# Reshaping a minibinder against a nucleotide pyrophosphohydrolase

A tryptophan sat in a loop between two helices of the target, a nucleotide pyrophosphohydrolase from Streptomycetaceae, where both a helix and a loop of a 72-residue minibinder met it. Every structure and outcome described here was computed, not measured.

Target sequence: MSLGELKKRAMRIHDLYDELNRRERGRGWMRDEYMLGFMGDVGDLAKLVMAEEGAREVPGGRAALEHELADCLWSVLILAHHYDVDLEEAFHRTMTELDDAISARLAEHGDAKPAGEDVD

Starting binder: SYQEFLQKIWDALDEFTKKLKKIMGIENPDNPNASWHEGKPLTEEEKAEGWRLVAKNFKELQDITAEYLASQ

Folding the sequences together gives this model.
């Protein structure tokens, strides 16, 4: 499934919640509210990661972690939409930049003098 | 111990998420399918309080971490 198909599904849910808020609460969310909600998503994800590492046992177990990872992805997709970001293109560009930088750094250590030894 | 450290971090995050859910009008803490985007629109004051809770949580996590590292 492509990122574009995931975005379509995410937007469907976004539009349903936006309509509920408009009908029941007078308006939809703005960008800063989506970001504040994402801070909540990250908080919940962190709790579930710590539960997997043994800090607490939580109801729902693995299913709760899967749900929260999906919610985090949803939040990123929606923020990208609200800022008119082509997320797939941005992701590929970012990964290429990192690949180039890290590969160059690794090649220095494999074929050349260590980069850190000349700096005392 | 490291497990006690993780438990303190979990407790701080739990307090943060519960308080932020209350501000956002999310009343199903036990629903595993509940999402943060179920929240209500916020007033300016509610937005400011939400961000204050975020900042407070970061500071609490820093303090818990510093205490753990000092005990090593």
């Amino acid at each position: 499934m492509s990122l574009g198909e995931l975005k379509k599904r995410a937007m469907r849910i976004h539009d349903l919640y936006d309509e509920l808020n408009r009908r029941e609460r007078g308006r939809g969310w703005m960008r800063d509210e989506y970001m504040l909600g994402f801070m909540g998503d990250v908080g919940d994800l962190a709790k579930l990661v710590m539960a997997e590492e043994g800090a607490r046992e939580v109801p729902g177990g693995r299913a709760a972690l899967e749900h929260e990872l999906a919610d985090c992805l949803w939040s990123v997709l929606i923020l990208a939409h609200h800022y008119d970001v082509d997320l797939e293109e941005a992701f590929h560009r970012t990964m290429t930049e990192l690949d180039d930088a890290i590969s160059a750094r690794l090649a220095e250590h494999g074929d050349a003098k260590p980069a850190g030894e000349d700096v005392d | 111990s490291y497990q006690e450290f993780l438990q303190k971090i979990w407790d701080a995050l739990d307090e943060f998420t519960k308080k932020l859910k209350k501000i956002m009008g999310i009343e199903n803490p036990d629903n595993p399918n509940a999402s943060w985007h179920e929240g209500k629109p916020l007033t300016e004051e509610e937005k400011a309080e939400g961000w204050r809770l975020v900042a407070k949580n970061f500071k609490e996590l820093q303090d818990i971490t510093a205490e753990y590292l000092a005990s090593q």

The binder reached the site with two helices and the long loop between them. Each trial made one or more swaps in the best binder so far, called the template.

## 1. P32I

The binder's loop residue Pro32 hydrogen-bonded through its backbone to the target's His67. P32I made the binder bind no differently in the prediction, and the template stayed. Ile32 lay against target Asp44, Lys47, Leu48 and Val58, but binder Ser35 lost its hydrogen bond to target Asp71, perhaps offsetting the gain.

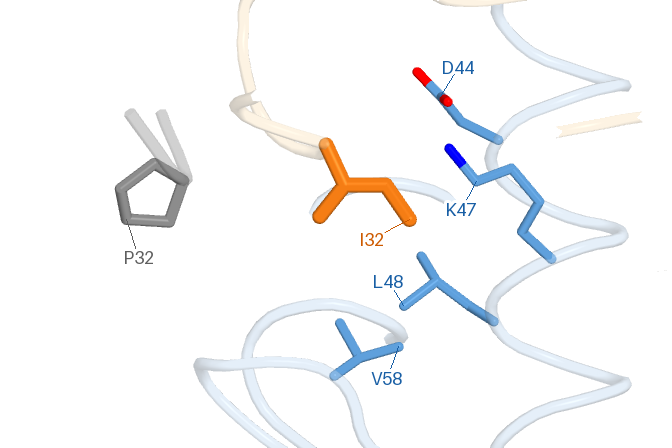
P32I near target Asp44, Lys47, Leu48 and Val58, with the old binder overlaid on the new pose, the old side chain gray, the new one orange and target residues blue. Each close-up shows one of several predicted models, with close polar atoms joined by dashes; the description keeps to bonds found in a majority of the models.

## 2. L42R

The backbone of binder Leu42, late in the loop, hydrogen-bonded to target Arg27 and Glu33. With L42R, predicted binding went down, and the swap was dropped. Arg42 kept those bonds, so the cost may have come from adding positive charge near the target's Arg27.

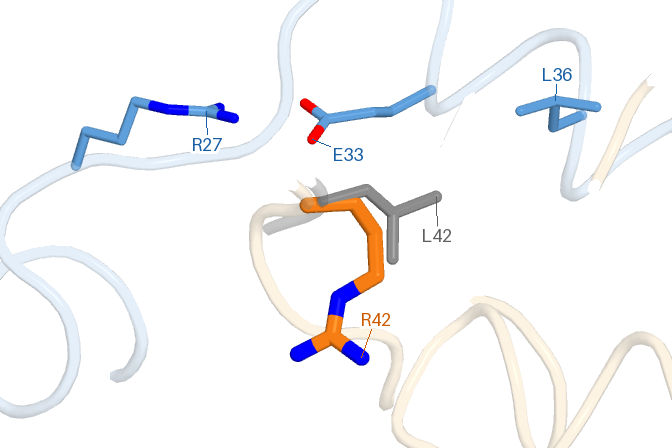
L42R beside target Arg27, Glu33 and Leu36.

## 3. D14W/H37K

In the binder's first helix, Asp14 formed a salt bridge with target Lys47; in its loop, His37 touched target Tyr17 and Trp74. With D14W/H37K made, binding was likely to be poorer, and neither swap was kept. Trp14 still touched the lysine but could not pair with its charge, while Lys37 gained a salt bridge to target Asp71. The lost bridge may have outweighed the new one, though neither swap was tested alone.

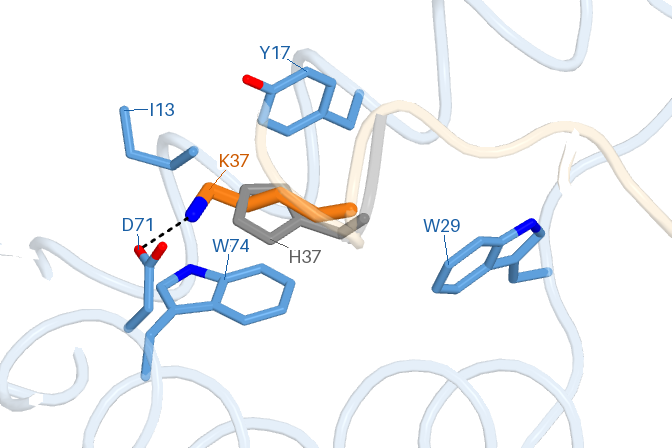
H37K among target Ile13, Tyr17, Asp71 and Trp74.

## 4. W10F/K21R

On the binder's first helix, Trp10 nestled among target Lys47, Met50, Arg56 and Val58, hydrogen-bonding to the lysine's backbone, and binder Lys21 paired with target Asp44. Consider W10F/K21R, which improved predicted binding and became the template. Phe10 kept the same neighbours without the hydrogen bond, suggesting that an aromatic ring sufficed. Arg21 retained the salt bridge despite approaching target Lys47. Either swap could have supplied the benefit.

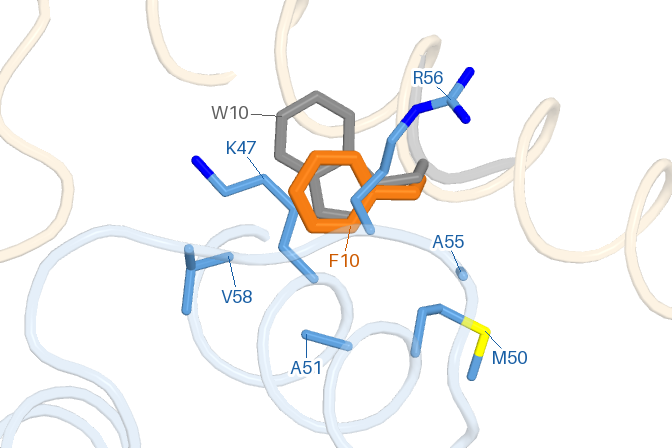
W10F among target Lys47, Met50, Arg56 and Val58.

## 5. P41H

The binder's Pro41 rested against target Asn21, Arg25, Arg27 and Trp29. P41H made the modelled binding far worse and was discarded. No reliable pose emerged, so new contacts could not be read. Proline's compact ring restricts the backbone, and probably both fitted this niche and shaped the loop.

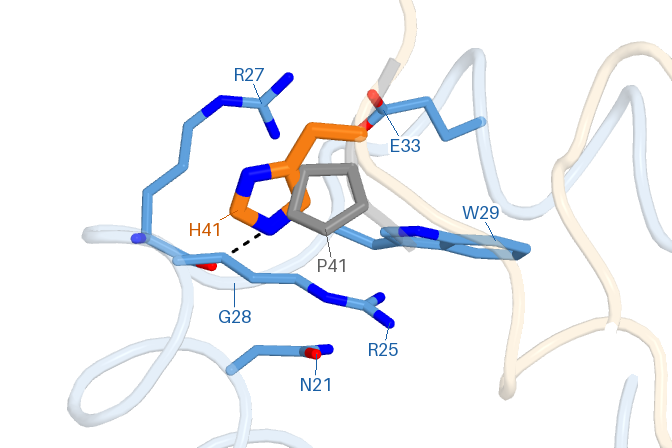
P41H with target Asn21, Arg25, Arg27 and Trp29.

## 6. W36F

In the binder's loop, Trp36 covered target Gly37, Gly40, Asp41 and Asp44, hydrogen-bonding to Asp44 and the Gly40 backbone. With W36F, predicted binding went up, and the swap joined the template. Phe36 kept only the glycine contacts. Glycines leave a flat patch on a helix, which the smaller ring may have fitted more comfortably; the contacts alone did not explain the gain.

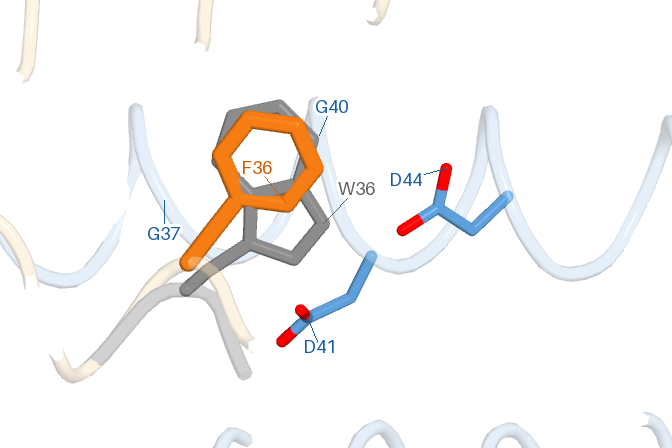
W36F over target Gly37, Gly40, Asp41 and Asp44.

## 7. M24Q/E38A

Binder Met24, in the first helix, touched target Trp29 and Leu36, while binder Glu38 leaned on target Tyr17. Once M24Q/E38A was made, binding was expected to be much poorer, and the template stood. Gln24 lost the leucine contact, whereas Ala38 still reached the tyrosine. A polar amide in a greasy spot was a plausible cause, though not an isolated one.

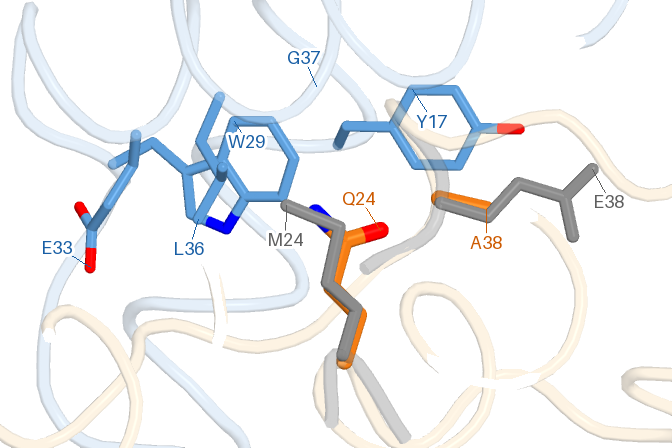
M24Q/E38A near target Tyr17, Trp29 and Leu36.

## 8. S35A/W51M

Binder Ser35 hydrogen-bonded to target Asp71, and Trp51, on the binder's second helix, spanned target Met35, Leu36 and Met39. S35A/W51M tended to leave predicted binding alone and was not adopted. Ala35 only grazed the aspartate, and Met51 reached just the leucine. Neither the hydroxyl nor the large ring seemed essential, although a new hydrogen bond from binder Glu38 to target Tyr17 may have compensated.

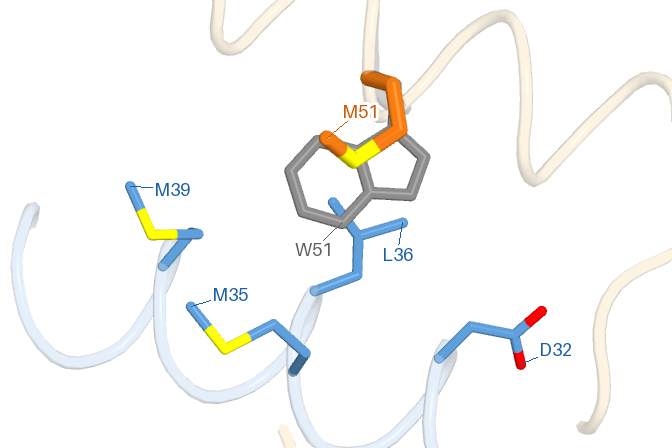
W51M beside target Met35, Leu36 and Met39.

## 9. K40G

The binder's loop residue Lys40 lay along target Arg25 and made a backbone hydrogen bond to target Trp29. K40G made no real difference to computed binding, so lysine remained. Gly40 lost the arginine contact but kept the bond, suggesting that this position worked mainly through its backbone.

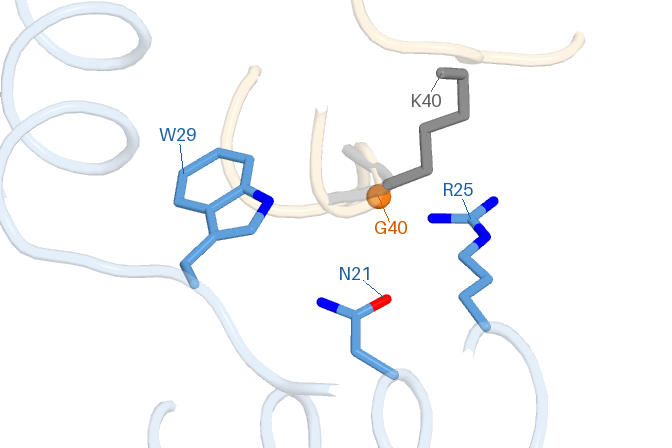
K40G near target Asn21, Arg25 and Trp29.

## 10. F16M

Phe16, on the binder's first helix, pressed against target Met39. With F16M, predicted binding fell, and phenylalanine stayed. Met16 scarcely reached target Met39 and Gly43. A flexible chain probably covered this surface less well than a broad, rigid ring.

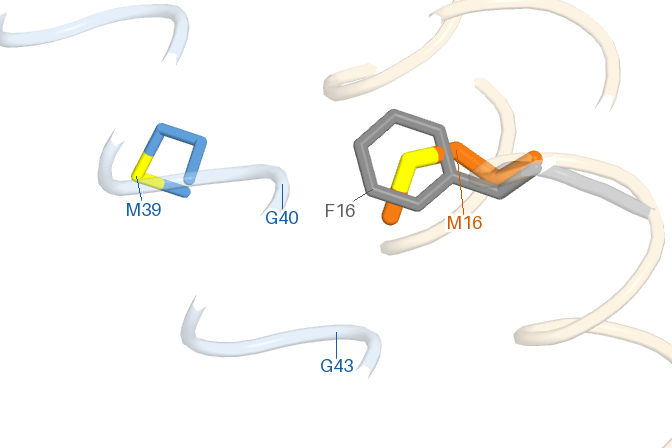
F16M opposite target Met39, Gly40 and Gly43.

## 11. L13V/F36W

Binder Leu13 touched target Ala46 and Lys47 from the first helix, and binder Phe36 covered the glycine patch. With L13V/F36W made, binding was likely to be comparable, and the template was unchanged. Val13 met target Gly43 and Lys47, while Trp36 regained its earlier hydrogen bonds. Since tryptophan had fared worse than phenylalanine in trial 6, valine may have offset its cost, but it was never tried alone.

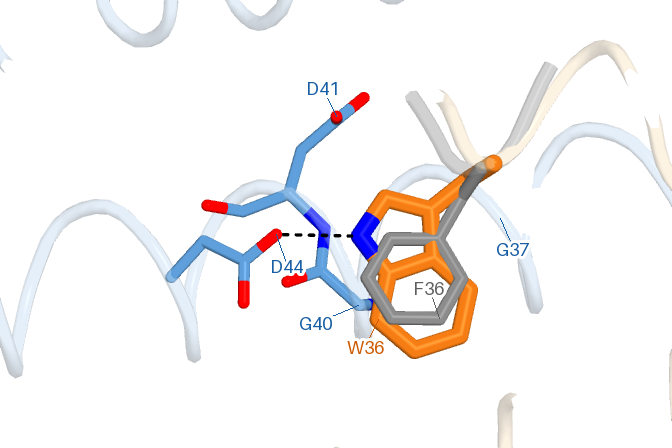
F36W over target Gly37, Gly40, Asp41 and Asp44.

## 12. L20K/E38D

Leu20, in the binder's first helix, contacted target Leu36, and binder Glu38 contacted target Tyr17. Consider L20K/E38D, which greatly worsened predicted binding and was rejected. Both new residues kept those partners, and Asp38 added a backbone hydrogen bond to target Arg25. Burying a lysine's charge against leucine may have been costly, though the aspartate could not be cleared.

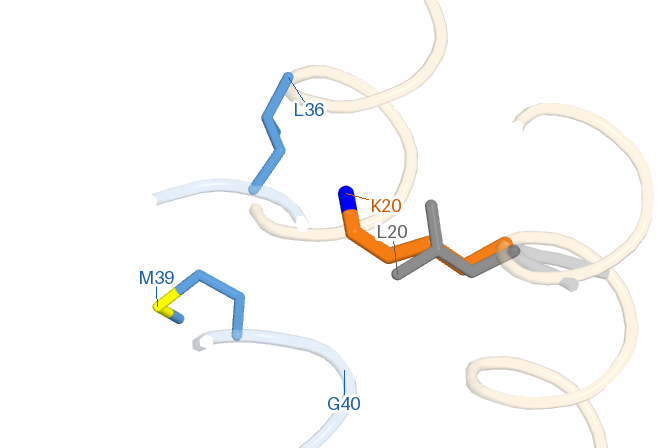
L20K beside target Leu36, Met39 and Gly40.

## 13. Q7I/S35N

Early in the first helix, binder Gln7 touched target Ala55 and Arg56; binder Ser35 bonded to target Asp71. Q7I/S35N left the binder binding about as well in the model and was not carried forward. Ile7 kept only the alanine, and Asn35 bonded to target His67 instead. Binder His37 gained hydrogen bonds to target Asp41 and Ser75, possibly balancing the losses.

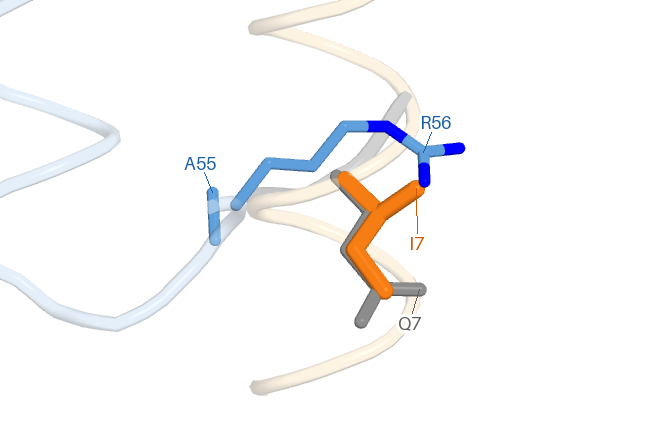
Q7I next to target Ala55 and Arg56.

## 14. P32I/E38S

Binder Pro32 had no stable target contact in this template, while binder Glu38 still touched target Tyr17. With P32I/E38S, predicted binding rose, and both swaps entered the template. Ile32 reached target Asp44 and Leu48; Ser38 kept the tyrosine and added a backbone hydrogen bond to target Arg25. P32I alone had been neutral in trial 1, so the gain could have reflected serine, the pairing or the altered template.

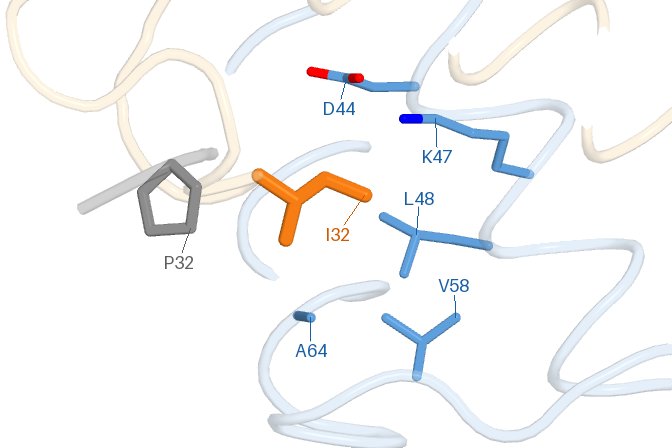
P32I near target Asp44, Lys47 and Leu48, with the old binder overlaid on the new pose.

## 15. F36T

Binder Phe36 lay over target Gly37 and Gly40. Once F36T was made, binding was expected to be far poorer, and the ring was retained. Thr36 hydrogen-bonded to target Asp41 and the Gly37 backbone but no longer covered Gly40. Together with the tryptophan trials, this suggested that covering the flat patch mattered more than making polar bonds there.

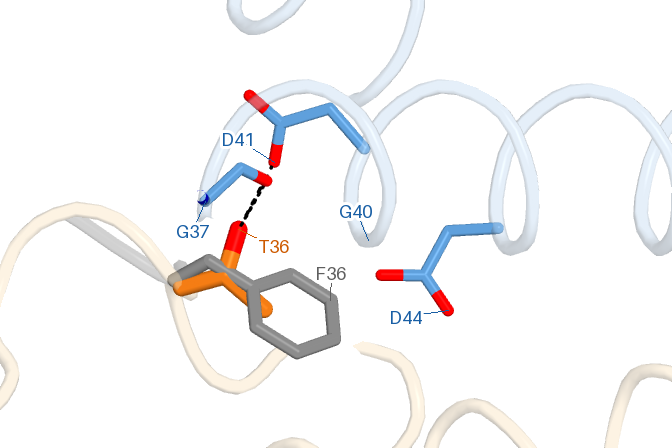
F36T with target Gly37, Gly40, Asp41 and Asp44.

## 16. L20I/S35N

Binder Leu20 rested on target Leu36, and binder Ser35 bonded to target Asp71. L20I/S35N sharply worsened modelled binding and was set aside. Ile20 still touched the leucine, Asn35 merely brushed target Tyr17 and Asp71, and binder Ile32 lost its hold on target Asp44 and Leu48. Because S35N had been tolerated in trial 13, suspicion fell on isoleucine's branching near the backbone at position 20, though the template and companion swap differed.

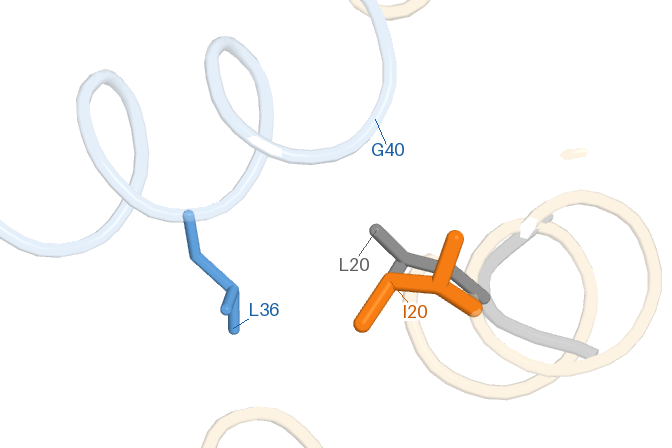
L20I beside target Leu36 and Gly40.

## 17. S35D/G50A

Binder Ser35 bonded to target Asp71, while Gly50, in the binder's second helix, hardly reached target Leu36. S35D/G50A made the binder bind no differently by prediction, and the template held. Asp35 bonded to target His67 but sat near the like charge of Asp71. Ala50 met the leucine, while binder Leu20 and Trp51 lost contacts. Gains and losses plausibly cancelled.

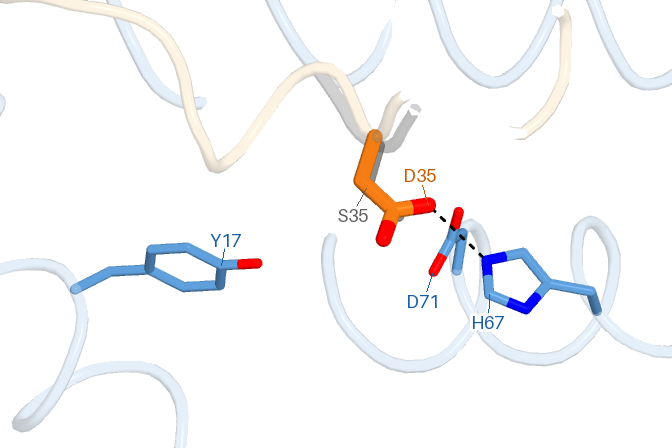
S35D near target Tyr17, His67 and Asp71.

## 18. H37M/K40V

In the loop, binder His37 touched target Tyr17 and Trp74, and binder Lys40 engaged target Arg25 and Trp29. With H37M/K40V, predicted binding stayed put, as did the template. Both replacements preserved those contacts, and Met37 also touched target Asp71. Neither position appeared to need a polar side chain.

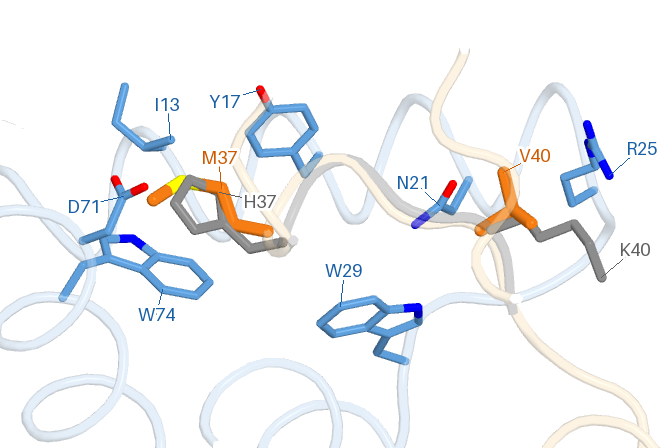
H37M/K40V among target Tyr17, Arg25, Trp29, Asp71 and Trp74.

## 19. G39L/K47L

The backbone of binder Gly39 hydrogen-bonded to target Asn21, Arg25 and Trp29. The binder's own Lys47, on its second helix, formed a salt bridge with target Asp32 and lay by target Glu33 and Arg27. With G39L/K47L made, binding was likely to be much poorer, and neither swap was kept. Leu39 lost the backbone bonds, and Leu47 touched target Leu36 but gave up the salt bridge. The loop may have needed glycine's small size and flexibility, though either loss could have contributed.

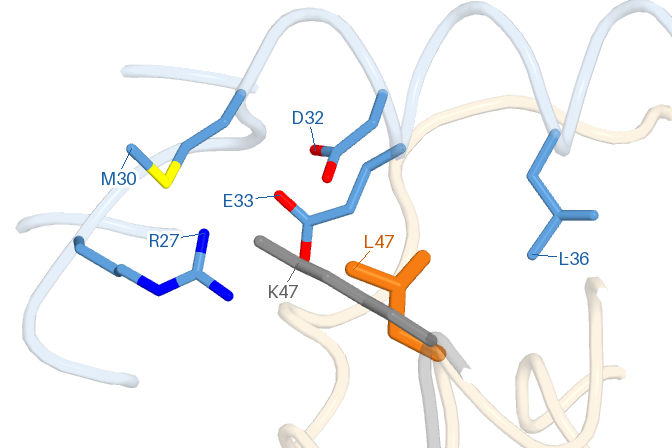
Binder K47L near target Arg27, Asp32, Glu33 and Leu36.

## The resulting binder

The best design came from trial 14 and carried W10F/K21R/P32I/W36F/E38S. It was predicted to bind far better than the starting binder, with a confidently modelled interface.

Final sequence: SYQEFLQKIFDALDEFTKKLRKIMGIENPDNINASFHSGKPLTEEEKAEGWRLVAKNFKELQDITAEYLASQ

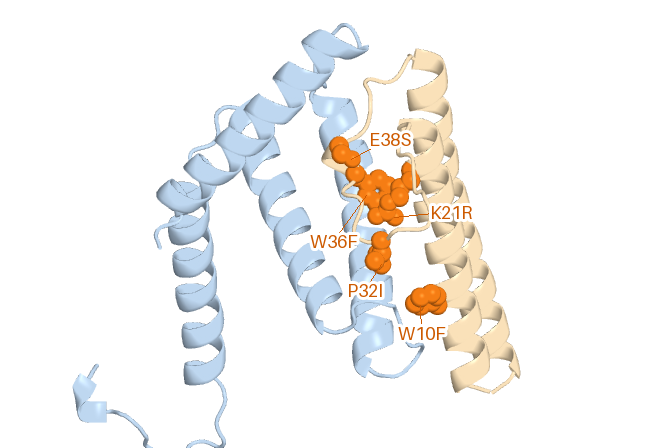
The whole final complex, with the target pale blue, the binder pale orange and side chains that differ from the start as orange spheres.

## What this target wanted

Along the binder's first helix, the predictions favored a hydrophobic face: Phe10 by target Met50 and Val58, Phe16 on target Met39, and Leu20 and Met24 around target Leu36. Charged partners flanked it, with binder Asp11, Asp14 and Arg21 meeting target Arg56, Lys47 and Asp44, respectively. The second helix added hydrophobic cover for target Met39 and a lysine for target Asp32.

In the binder's loop, they favored an aromatic ring at 36, preferably phenylalanine, over the target's glycines, with Gly39 and Pro41 preserved beside target Trp29. Ile32 and Ser38 were favored as a pair. Binder positions 7, 13, 35, 37, 40, 50 and 51 tolerated some substitutions, mostly tested in pairs.

The clearest changes to avoid in the binder were removing the ring at 16 or 36, histidine at 41 and arginine at 42. Paired swaps also cautioned, less directly, against disturbing its Leu20, Met24 or Gly39, or breaking the salt bridges of its Asp14 and Lys47.